Substitutions in a minibinder against an RNA polymerase sigma factor

The target was an RNA polymerase sigma factor from a Myxococcales bacterium.

Target sequence: MSRGISSLATDSAPRIEERDDDRSVPDELLALLYRQVAALVGPRRELDDIVQAAAERALRSLPRFEGRSALSTWTYSIAYRAVVDHDRWFRRWRRRFVLAEDEPVPERCSSFDGEAAMMELRRARRLHQVLSELPPAKRAVVVLHDLEGMPLKDVAEVVGANERTVRSRLRDARKKLAALLAEDPLFRTEVTP

Starting binder sequence: MKLSEKEKYKLMSELSELLFKSLMMYVKYANNTGDDEEVDKMFEKEFSEDMEKMKKLWRAVYA

Structure prediction before any mutation:
């Protein structure tokens, strides 16, 4: 309960001050973690389990977070760790049980946009499948840097590697994604020389 | 701020096309240049607008 002595040292994330009363920070924190884990792993059956693990860790740590970094950066390191821990323990099952292939395909073209809507759905689904072909550590760096816009220095702190290693992972991830997409029928016909 | 599922599929599809085109150019530079740092710099400079657009689309989907 920081009254008039609210520290002027940091832009604390608990103050998520887009709102006038953010005393229900846990709900916003949970929503943020859900989005971050979903961004890192995509839509899959294990998403809720991973989010639960991340949320438990984050909620225990939140009182000690004093806004020295952006909330989203801090929660991303928590989300990333939950993703990696989950993958490390179940990596052989995840690869064999096709965690990305058993995706919940939202096939709700209720109106008749027909071919265009179906193509949009297929491409959206395929992007998530392609991202899931990357190991979590490489997927995280491309998601955090190329899609979330996180500076490489901050990505390095999130994933617990030096910046040179992050750059190497990013290059590998970009090349792997390019190769997978180039051979995919949904993408190949527009840019194949 | 809050998109329907159908709108998310549209944005994700557009994002995937931008990502694919950007990655094809990245590989083209990487195949023609032996200097990894030069490739990274060219990619970030030449694709800064596409990257910003992808980031906007991505954030809208995962907001």
């Amino acid at each position: 309960m920081s009254r008039g002595i609210s520290s002027l040292a940091t832009d604390s994330a608990p103050r998520i001050e887009e709102r006038d009363d953010d005393r229900s920070v846990p709900d916003e924190l949970l929503a943020l973690l859900y989005r971050q884990v979903a961004a890192l792993v995509g839509p899959r059956r294990e998403l809720d389990d991973i989010v639960q693990a991340a949320a438990e860790r984050a909620l225990r740590s939140l009182p000690r977070f004093e806004g020295r970094s952006a909330l989203s950066t801090w929660t991303y390191s928590i989300a990333y760790r939950a993703v990696v821990d989950h993958d490390r323990w179940f990596r052989r099952w995840r690869r064999r049980f096709v965690l990305a292939e058993d995706e919940p395909v939202p096939e709700r073209c209720s109106s008749f946009d027909g071919e265009a809507a179906m193509m949009e759905l297929r491409r959206a689904r395929r992007l998530h499948q392609v991202l899931s072909e990357l190991p979590p550590a490489k997927r995280a760096v491309v998601v955090l840097h190329d899609l979330e816009g996180m500076p490489l220095k901050d990505v390095a702190e999130v994933v617990g590697a030096n910046e040179r290693t992050v750059r190497s992972r990013l290059r590998d991830a970009r090349k792997k994604l390019a190769a997978l997409l180039a051979e995919d029928p949904l993408f190949r016909t527009e840019v194949t020389p | 701020m809050k998109l329907s599922e159908k709108e998310k599929y549209k944005l994700m599809s557009e994002l995937s096309e931008l990502l694919f085109k950007s990655l094809m150019m990245y590989v083209k530079y990487a195949n023609n240049t032996g200097d990894d740092e030069e490739v990274d710099k060219m990619f970030e400079k030449e694709f800064s607008e596409d990257m910003e657009k992808m980031k906007k689309l991505w954030r809208a989907v995962y907001a």

All structures and outcomes here were computed rather than measured.

The first design changed the binder's alanine 30 to glutamine, methionine 51 to lysine and tyrosine 62 to isoleucine. What this produced was weaker predicted binding than the starting design, the current lead. On the binder's second helix, Tyr62 had rested against the target's Ala38 and Ala39 and hydrogen-bonded to His128. Isoleucine, lacking a hydroxyl, touched only Arg35 and Ala39. Lys51 gave up methionine's contact with the target's Asp146, and Gln30 reaching Lys175 apparently did not compensate.

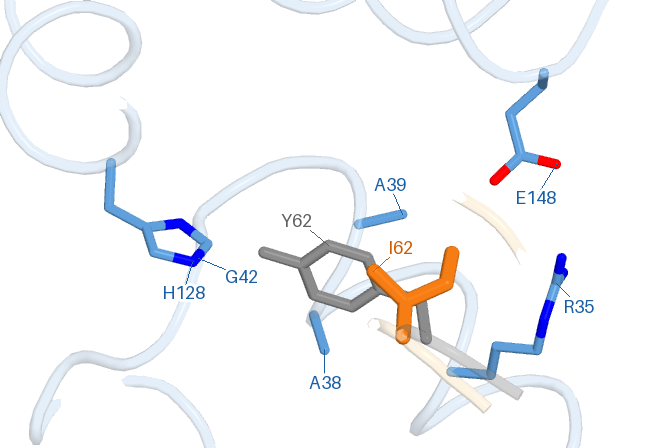
Tyrosine 62 to isoleucine near the target's Arg35, Ala38, Ala39 and His128, with the old side chain gray, the new one orange and target residues blue. In every panel, a dashed line is a polar contact in that particular model; the discussion ignores those that don't recur across predictions.

The next design changed methionine 12 to leucine, arginine 59 to threonine and tyrosine 62 to aspartate. It was predicted to perform worse than the current lead. Asp62 brought a negative charge near the target's Glu148, a likely repulsion, while Thr59 lost arginine's hydrogen bond to that residue's backbone. On the first helix, Leu12 kept the target's Ala124 but left Leu127 and His128.

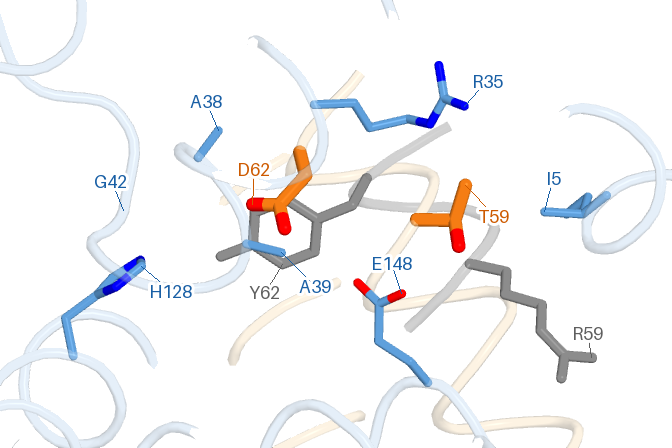
Tyrosine 62 to aspartate and arginine 59 to threonine near the target's Ala38, Ala39, His128 and Glu148.

After methionine 24 to arginine, tyrosine 26 to glutamine and lysine 55 to valine, the binder showed a large loss in predicted affinity. No reliable bound arrangement emerged, so only the old contacts offered clues. Tyr26 had lain against the target's Arg171, Arg174 and Lys175, whose long, positive side chains suit an aromatic ring. Met24 had covered the target's Ala178 and Ala182, and Lys55 its Leu147 and Gly149.

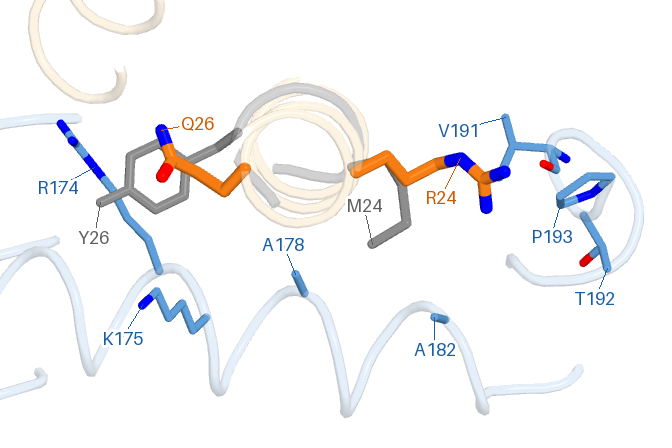
Tyrosine 26 to glutamine and methionine 24 to arginine, overlaid on the earlier pose, near the target's Arg174, Lys175, Ala178 and Ala182.

With glutamate 17 to aspartate, methionine 24 to leucine and alanine 63 to leucine, modelled binding was essentially unchanged. The shorter Asp17 kept the salt bridge to the target's Arg123 and no longer crowded the like-charged Glu190. Leu24 made no lasting contact, suggesting that methionine's packing there was dispensable. The starting design remained the current lead.

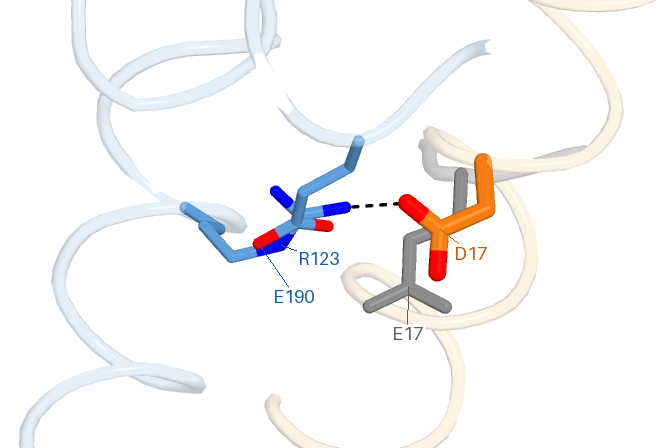
Glutamate 17 to aspartate beside the target's Arg123 and Glu190.

Leucine 15 to isoleucine, phenylalanine 20 to alanine and lysine 21 to arginine also left predicted binding about where it was. Phe20 had covered the target's Leu181, Ala182, Phe187 and Val191, whereas alanine reached only Leu181. Positions 15 and 21 had little contact either way. New packing elsewhere, including the binder's Met54 against the target's Leu147, may have offset the missing ring.

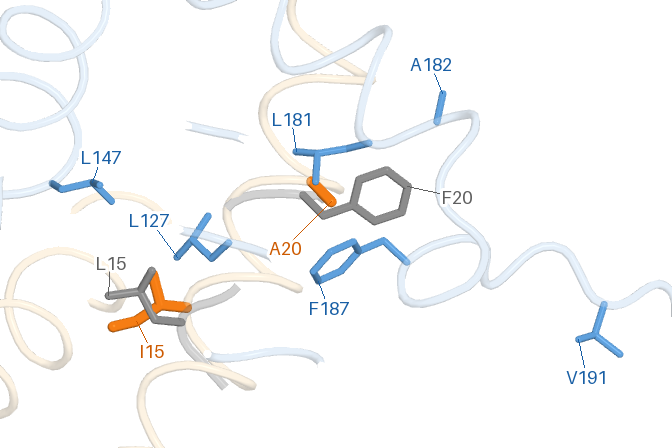
Phenylalanine 20 to alanine and leucine 15 to isoleucine near the target's Leu127, Leu147, Leu181 and Phe187.

A design with tyrosine 9 to glycine, aspartate 40 to tryptophan and tyrosine 62 to threonine performed far worse than the current lead in the predictions. Glycine, which tends to destabilize helices, only grazed the target's Leu121, where tyrosine had packed. Trp40 met the target's Arg174 but sacrificed a salt bridge to Arg171. Thr62 hydrogen-bonded to the target's Arg35 while abandoning the ring's contacts. Any of these losses could have contributed.

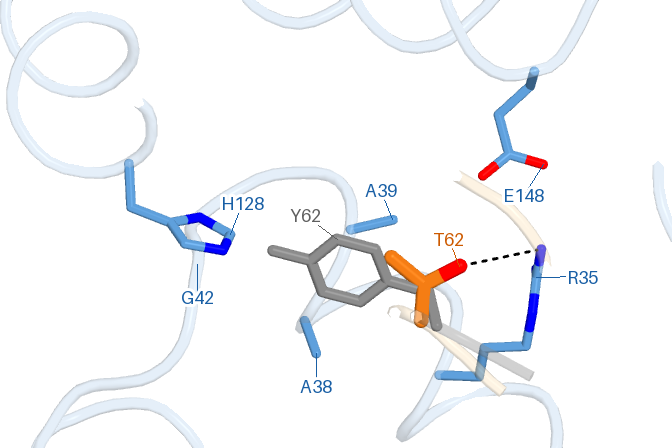
Tyrosine 62 to threonine near the target's Arg35, Ala38, Ala39 and His128.

After methionine 12 to valine, serine 13 to asparagine and glutamate 17 to glutamine, computed affinity fell below that of the current lead. Val12 no longer reached the target's His128. Asn13 gained a hydrogen bond to the target's Arg123, but neutral Gln17 lost the salt bridge there and bonded to Glu190 instead. The new hydrogen bonds perhaps could not repay the lost charge pair and packing.

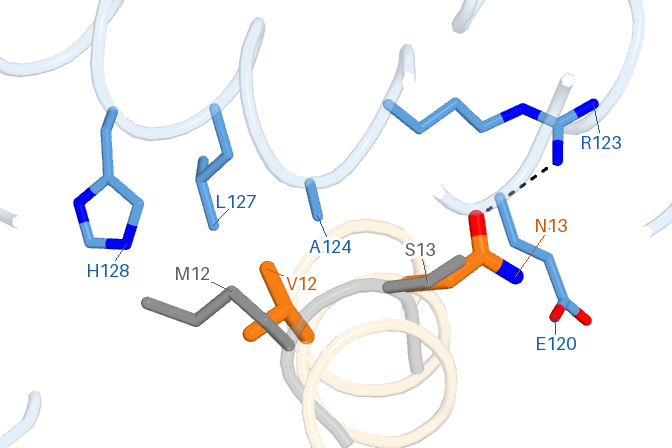
Methionine 12 to valine and serine 13 to asparagine near the target's Glu120, Arg123, Leu127 and His128.

The design combining alanine 30 to arginine, tyrosine 62 to histidine and alanine 63 to methionine had impaired predicted binding. Arg30 placed a positive charge near the target's Lys175, probably an unfavorable pairing. His62 kept the target's Ala39 and bonded through its backbone to Arg35, but lost Ala38 and His128. Met63 found no stable partner.

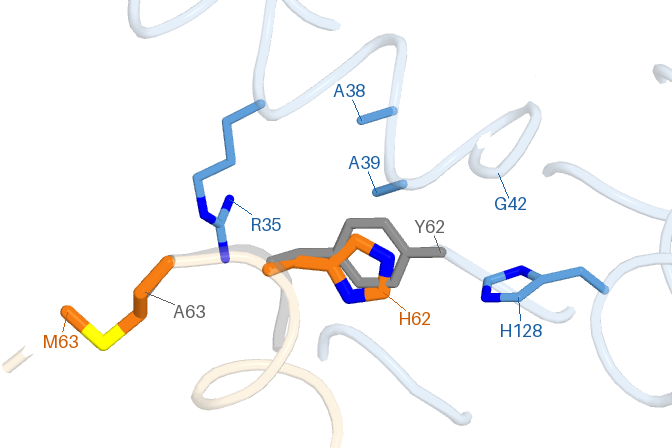
Tyrosine 62 to histidine and alanine 63 to methionine near the target's Arg35, Ala38, Ala39 and His128.

What alanine 30 to serine, lysine 55 to arginine and tryptophan 58 to phenylalanine produced was tighter predicted binding. Ser30 offered the target's Lys175 an uncharged hydrogen-bond partner. Arg55, whose guanidinium group can donate several hydrogen bonds, engaged the backbone of the target's His145 and Asp146. Phe58 lost tryptophan's hydrogen bond to the target's Glu148 but still nestled among Ala39, Val143, Leu147 and Glu148. The new polar contacts plausibly helped, though none was tested alone. This design became the current lead, carrying all three substitutions forward.

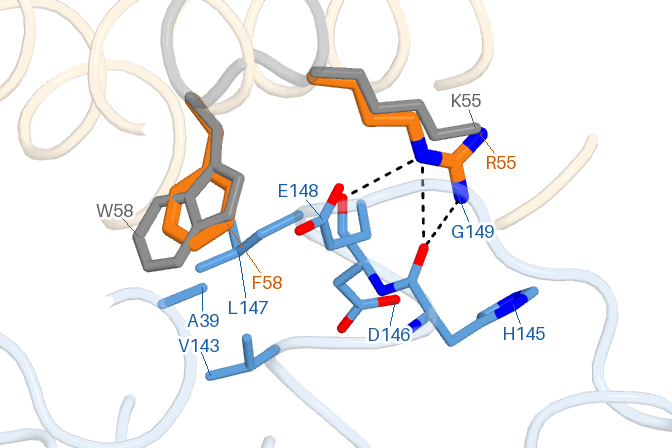
Tryptophan 58 to phenylalanine and lysine 55 to arginine near the target's Ala39, Val143, His145, Asp146 and Leu147.

With serine 16 to tyrosine, aspartate 36 to glutamine and tyrosine 62 to methionine, the binder was predicted to perform worse than the current lead. The contacts did not explain this. Tyr16 added the target's Arg126, Leu181 and Asp184 to serine's partners, Gln36 gained a hydrogen bond to the target's Lys175, and Met62 retained its Ala38 and Ala39.

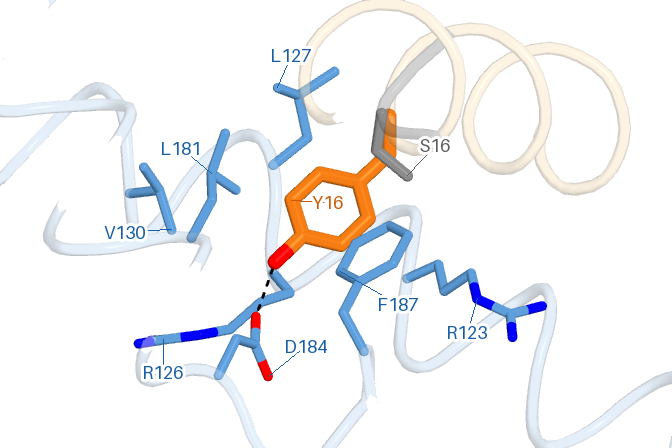
Serine 16 to tyrosine near the target's Arg126, Leu127, Leu181, Asp184 and Phe187.

After tyrosine 26 to glutamine, glutamate 37 to glutamine and aspartate 40 to tyrosine, predicted affinity dropped sharply, and the binder could not be placed with confidence. The design removed both the ring and two negative charges from beside the target's Arg171, including the Asp40 salt bridge. Gln26 had now appeared in both designs without a reliable pose, which implicated it without isolating it.

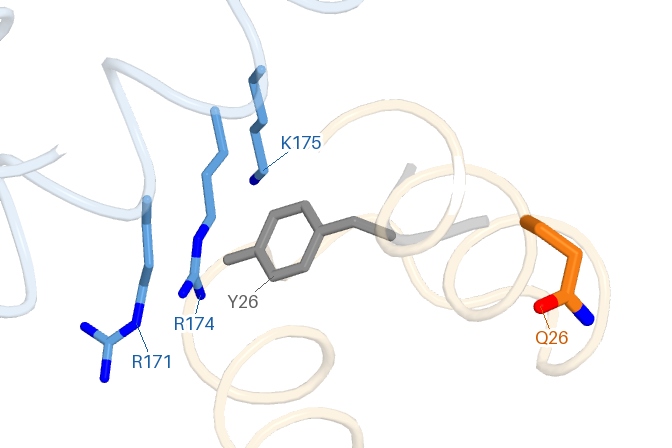
Tyrosine 26 to glutamine, overlaid on the earlier pose, beside the target's Arg171, Arg174 and Lys175.

With tyrosine 9 to asparagine, methionine 54 to isoleucine and arginine 55 to threonine, modelled binding was improved. Ile54 laid a hydrophobic side chain against the target's Leu147, where methionine had made no consistent contact. Thr55 exchanged arginine's wider network for a hydrogen bond to the backbone of that leucine, and Asn9 still touched the target's Leu121. The binder's Leu19 also reached Leu147, and its Arg59 gained a salt bridge to the target's Glu148. Closer packing around Leu147 may explain the gain. The design became the current lead, with all three substitutions retained.

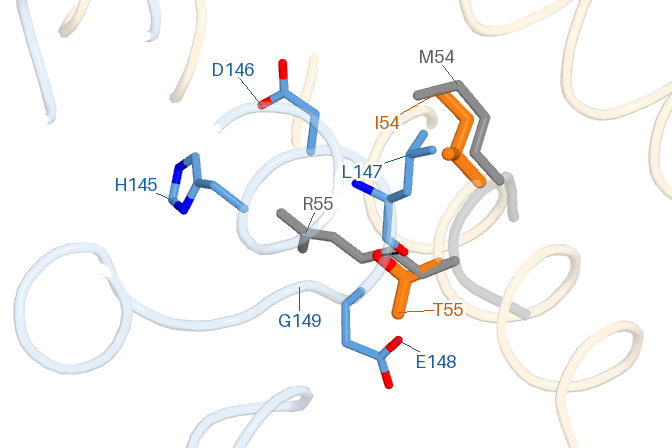
Arginine 55 to threonine and methionine 54 to isoleucine near the target's Asp146, Leu147 and Glu148.

Glutamate 5 to leucine, leucine 23 to glutamine and tyrosine 62 to tryptophan produced much weaker predicted binding. Leu23 had packed against the target's Arg174, Leu177 and Ala178. Glutamine bonded to Asp146 but lost Leu177, and a polar amide probably suited this greasy site poorly. The bulkier Trp62 held only the target's Ala38, losing Ala39 and Arg35. Leu5 scarcely met the target.

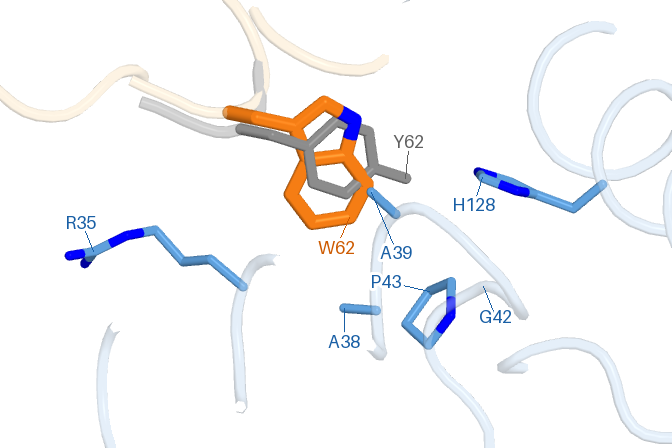
Tyrosine 62 to tryptophan near the target's Arg35, Ala38 and Ala39.

A design with glutamate 17 to phenylalanine, glutamate 37 to aspartate and threonine 55 to arginine was predicted to perform on a par with the current lead, which was kept. Phe17 traded the salt bridge to the target's Arg123 for added packing on Phe187 and Val191, and Asp37 paired with the target's Arg171. Arg55 recovered its hydrogen bonds to the target's backbone, but the binder's Arg59 lost its salt bridge. Gains and losses seemed to cancel.

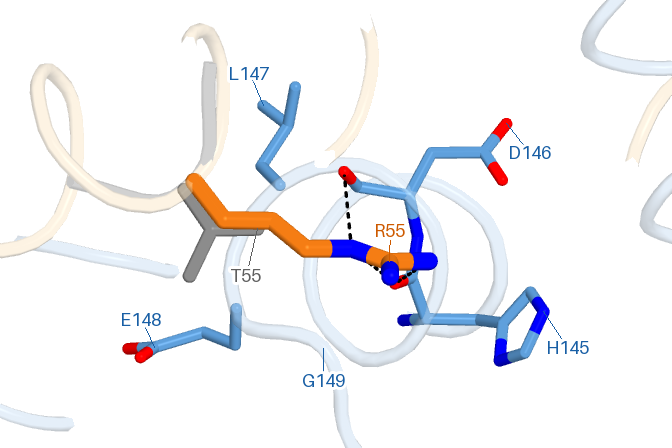
Threonine 55 to arginine near the target's His145, Asp146, Leu147 and Glu148.

After methionine 12 to leucine, glutamate 17 to leucine and threonine 55 to isoleucine, computed affinity roughly matched the current lead's. Leu12 added the target's His128, and Leu17 replaced the salt bridge with packing on its Arg123, Phe187 and Glu190. Ile55 lost threonine's hydrogen bond but leaned on the target's Glu148 and Gly149. Nonpolar contact could apparently substitute for polar bonds here.

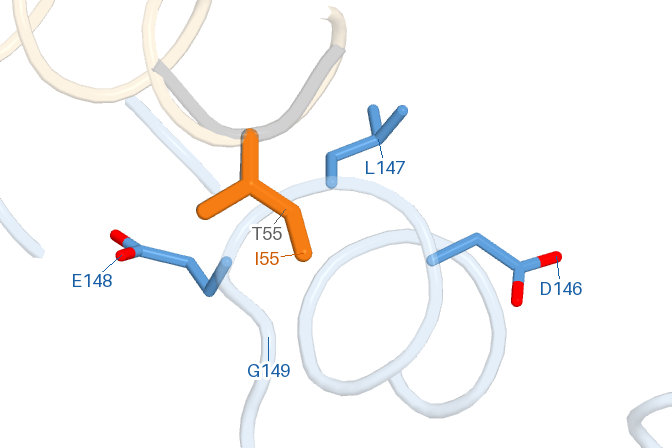
Threonine 55 to isoleucine near the target's Leu147, Glu148 and Gly149.

With serine 16 to alanine, phenylalanine 20 to leucine and phenylalanine 58 to tryptophan, predicted binding was essentially unchanged. Ala16 preserved serine's contacts, while Leu20 lost the target's Phe187. Trp58 reached the target's Leu131 and restored the hydrogen bond to Glu148, but the binder's Ile54 packing and Arg59 salt bridge disappeared, perhaps cancelling that benefit.

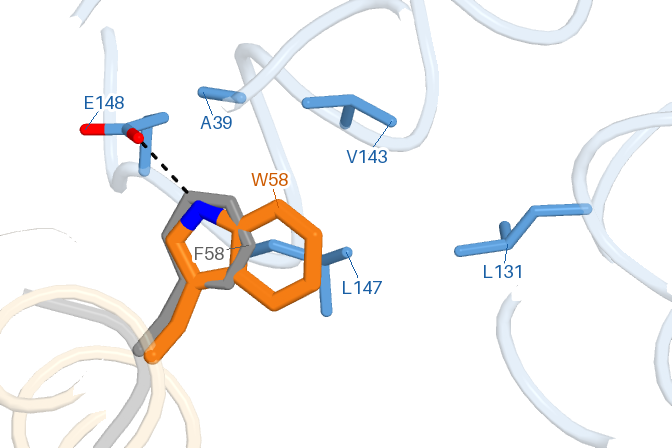
Phenylalanine 58 to tryptophan near the target's Ala39, Leu131, Val143, Leu147 and Glu148.

What methionine 24 to tyrosine, threonine 55 to arginine and phenylalanine 58 to leucine produced was far weaker modelled binding. Leu58 kept only the target's Leu147, losing Ala39, Val143 and Glu148, and the neighboring Ile54 and Arg59 lost their contacts too. Arg55 had already been tolerated, so the missing ring was the likeliest cause, although Tyr24, now against the target's Val191 and Pro193, could not be excluded.

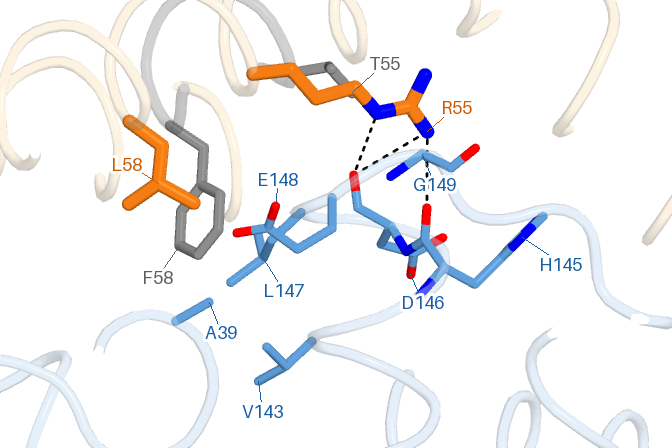
Threonine 55 to arginine and phenylalanine 58 to leucine near the target's Ala39, Val143, Leu147 and Glu148.

A design with serine 16 to alanine, glutamate 17 to phenylalanine and phenylalanine 58 to tryptophan was predicted to perform about as well as the current lead. Ala16 again matched serine, and Phe17 packed against the target's Arg123 and Phe187 in place of the salt bridge. Trp58 bonded to the target's Glu148 but lost Val143, consistent with either ring serving at this position.

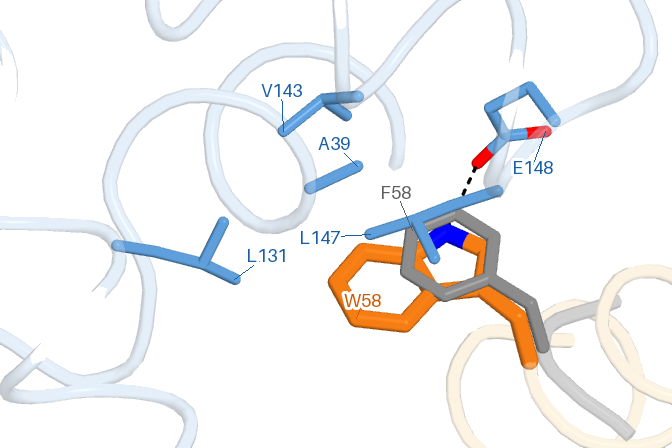
Phenylalanine 58 to tryptophan beside the target's Ala39, Val143, Leu147 and Glu148.

The best design overall was therefore the one carrying Asn9, Ser30, Ile54, Thr55 and Phe58. It had a confidently modelled interface and was predicted to bind better than the starting design.

Its sequence was: MKLSEKEKNKLMSELSELLFKSLMMYVKYSNNTGDDEEVDKMFEKEFSEDMEKITKLFRAVYA

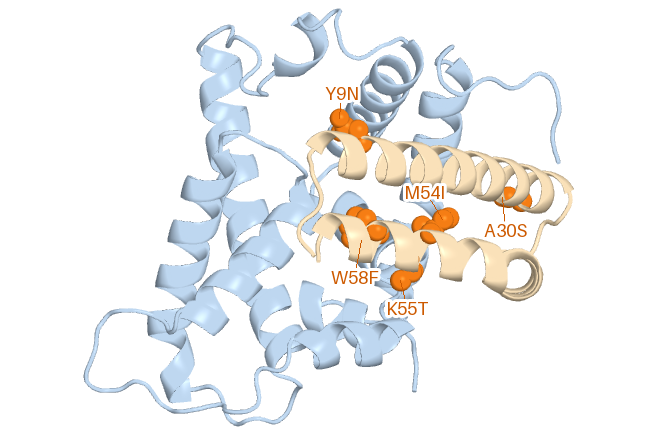
The whole final complex, with the target pale blue, the binder pale orange and side chains that differ from the start as orange spheres.

Because substitutions always came in groups, the preferences at single positions remained inferences. On the binder's second helix, the predictions favored phenylalanine or tryptophan at 58, against the target's Ala39, Val143 and Leu147, supported by hydrophobic Ile54 and by Arg59 facing Glu148. They also favored Tyr62 over the target's Ala38 and Ala39, since every design replacing it fared worse. On the first helix, they favored hydrophobic Leu23 against the target's Leu177 and Ala178, and aromatic Tyr26 against its Arg171, Arg174 and Lys175. That positive patch appeared to suit an acidic residue at binder position 40 and a small polar one at 30.

Binder positions 17, 20 and 55 tolerated varied side chains, and 16 accepted serine or alanine. The predictions argued against removing the rings at 26, 58 and 62, placing a polar group at 23, replacing Asp40 with a bulky aromatic, or bringing like charges near the target's Glu148 and Lys175.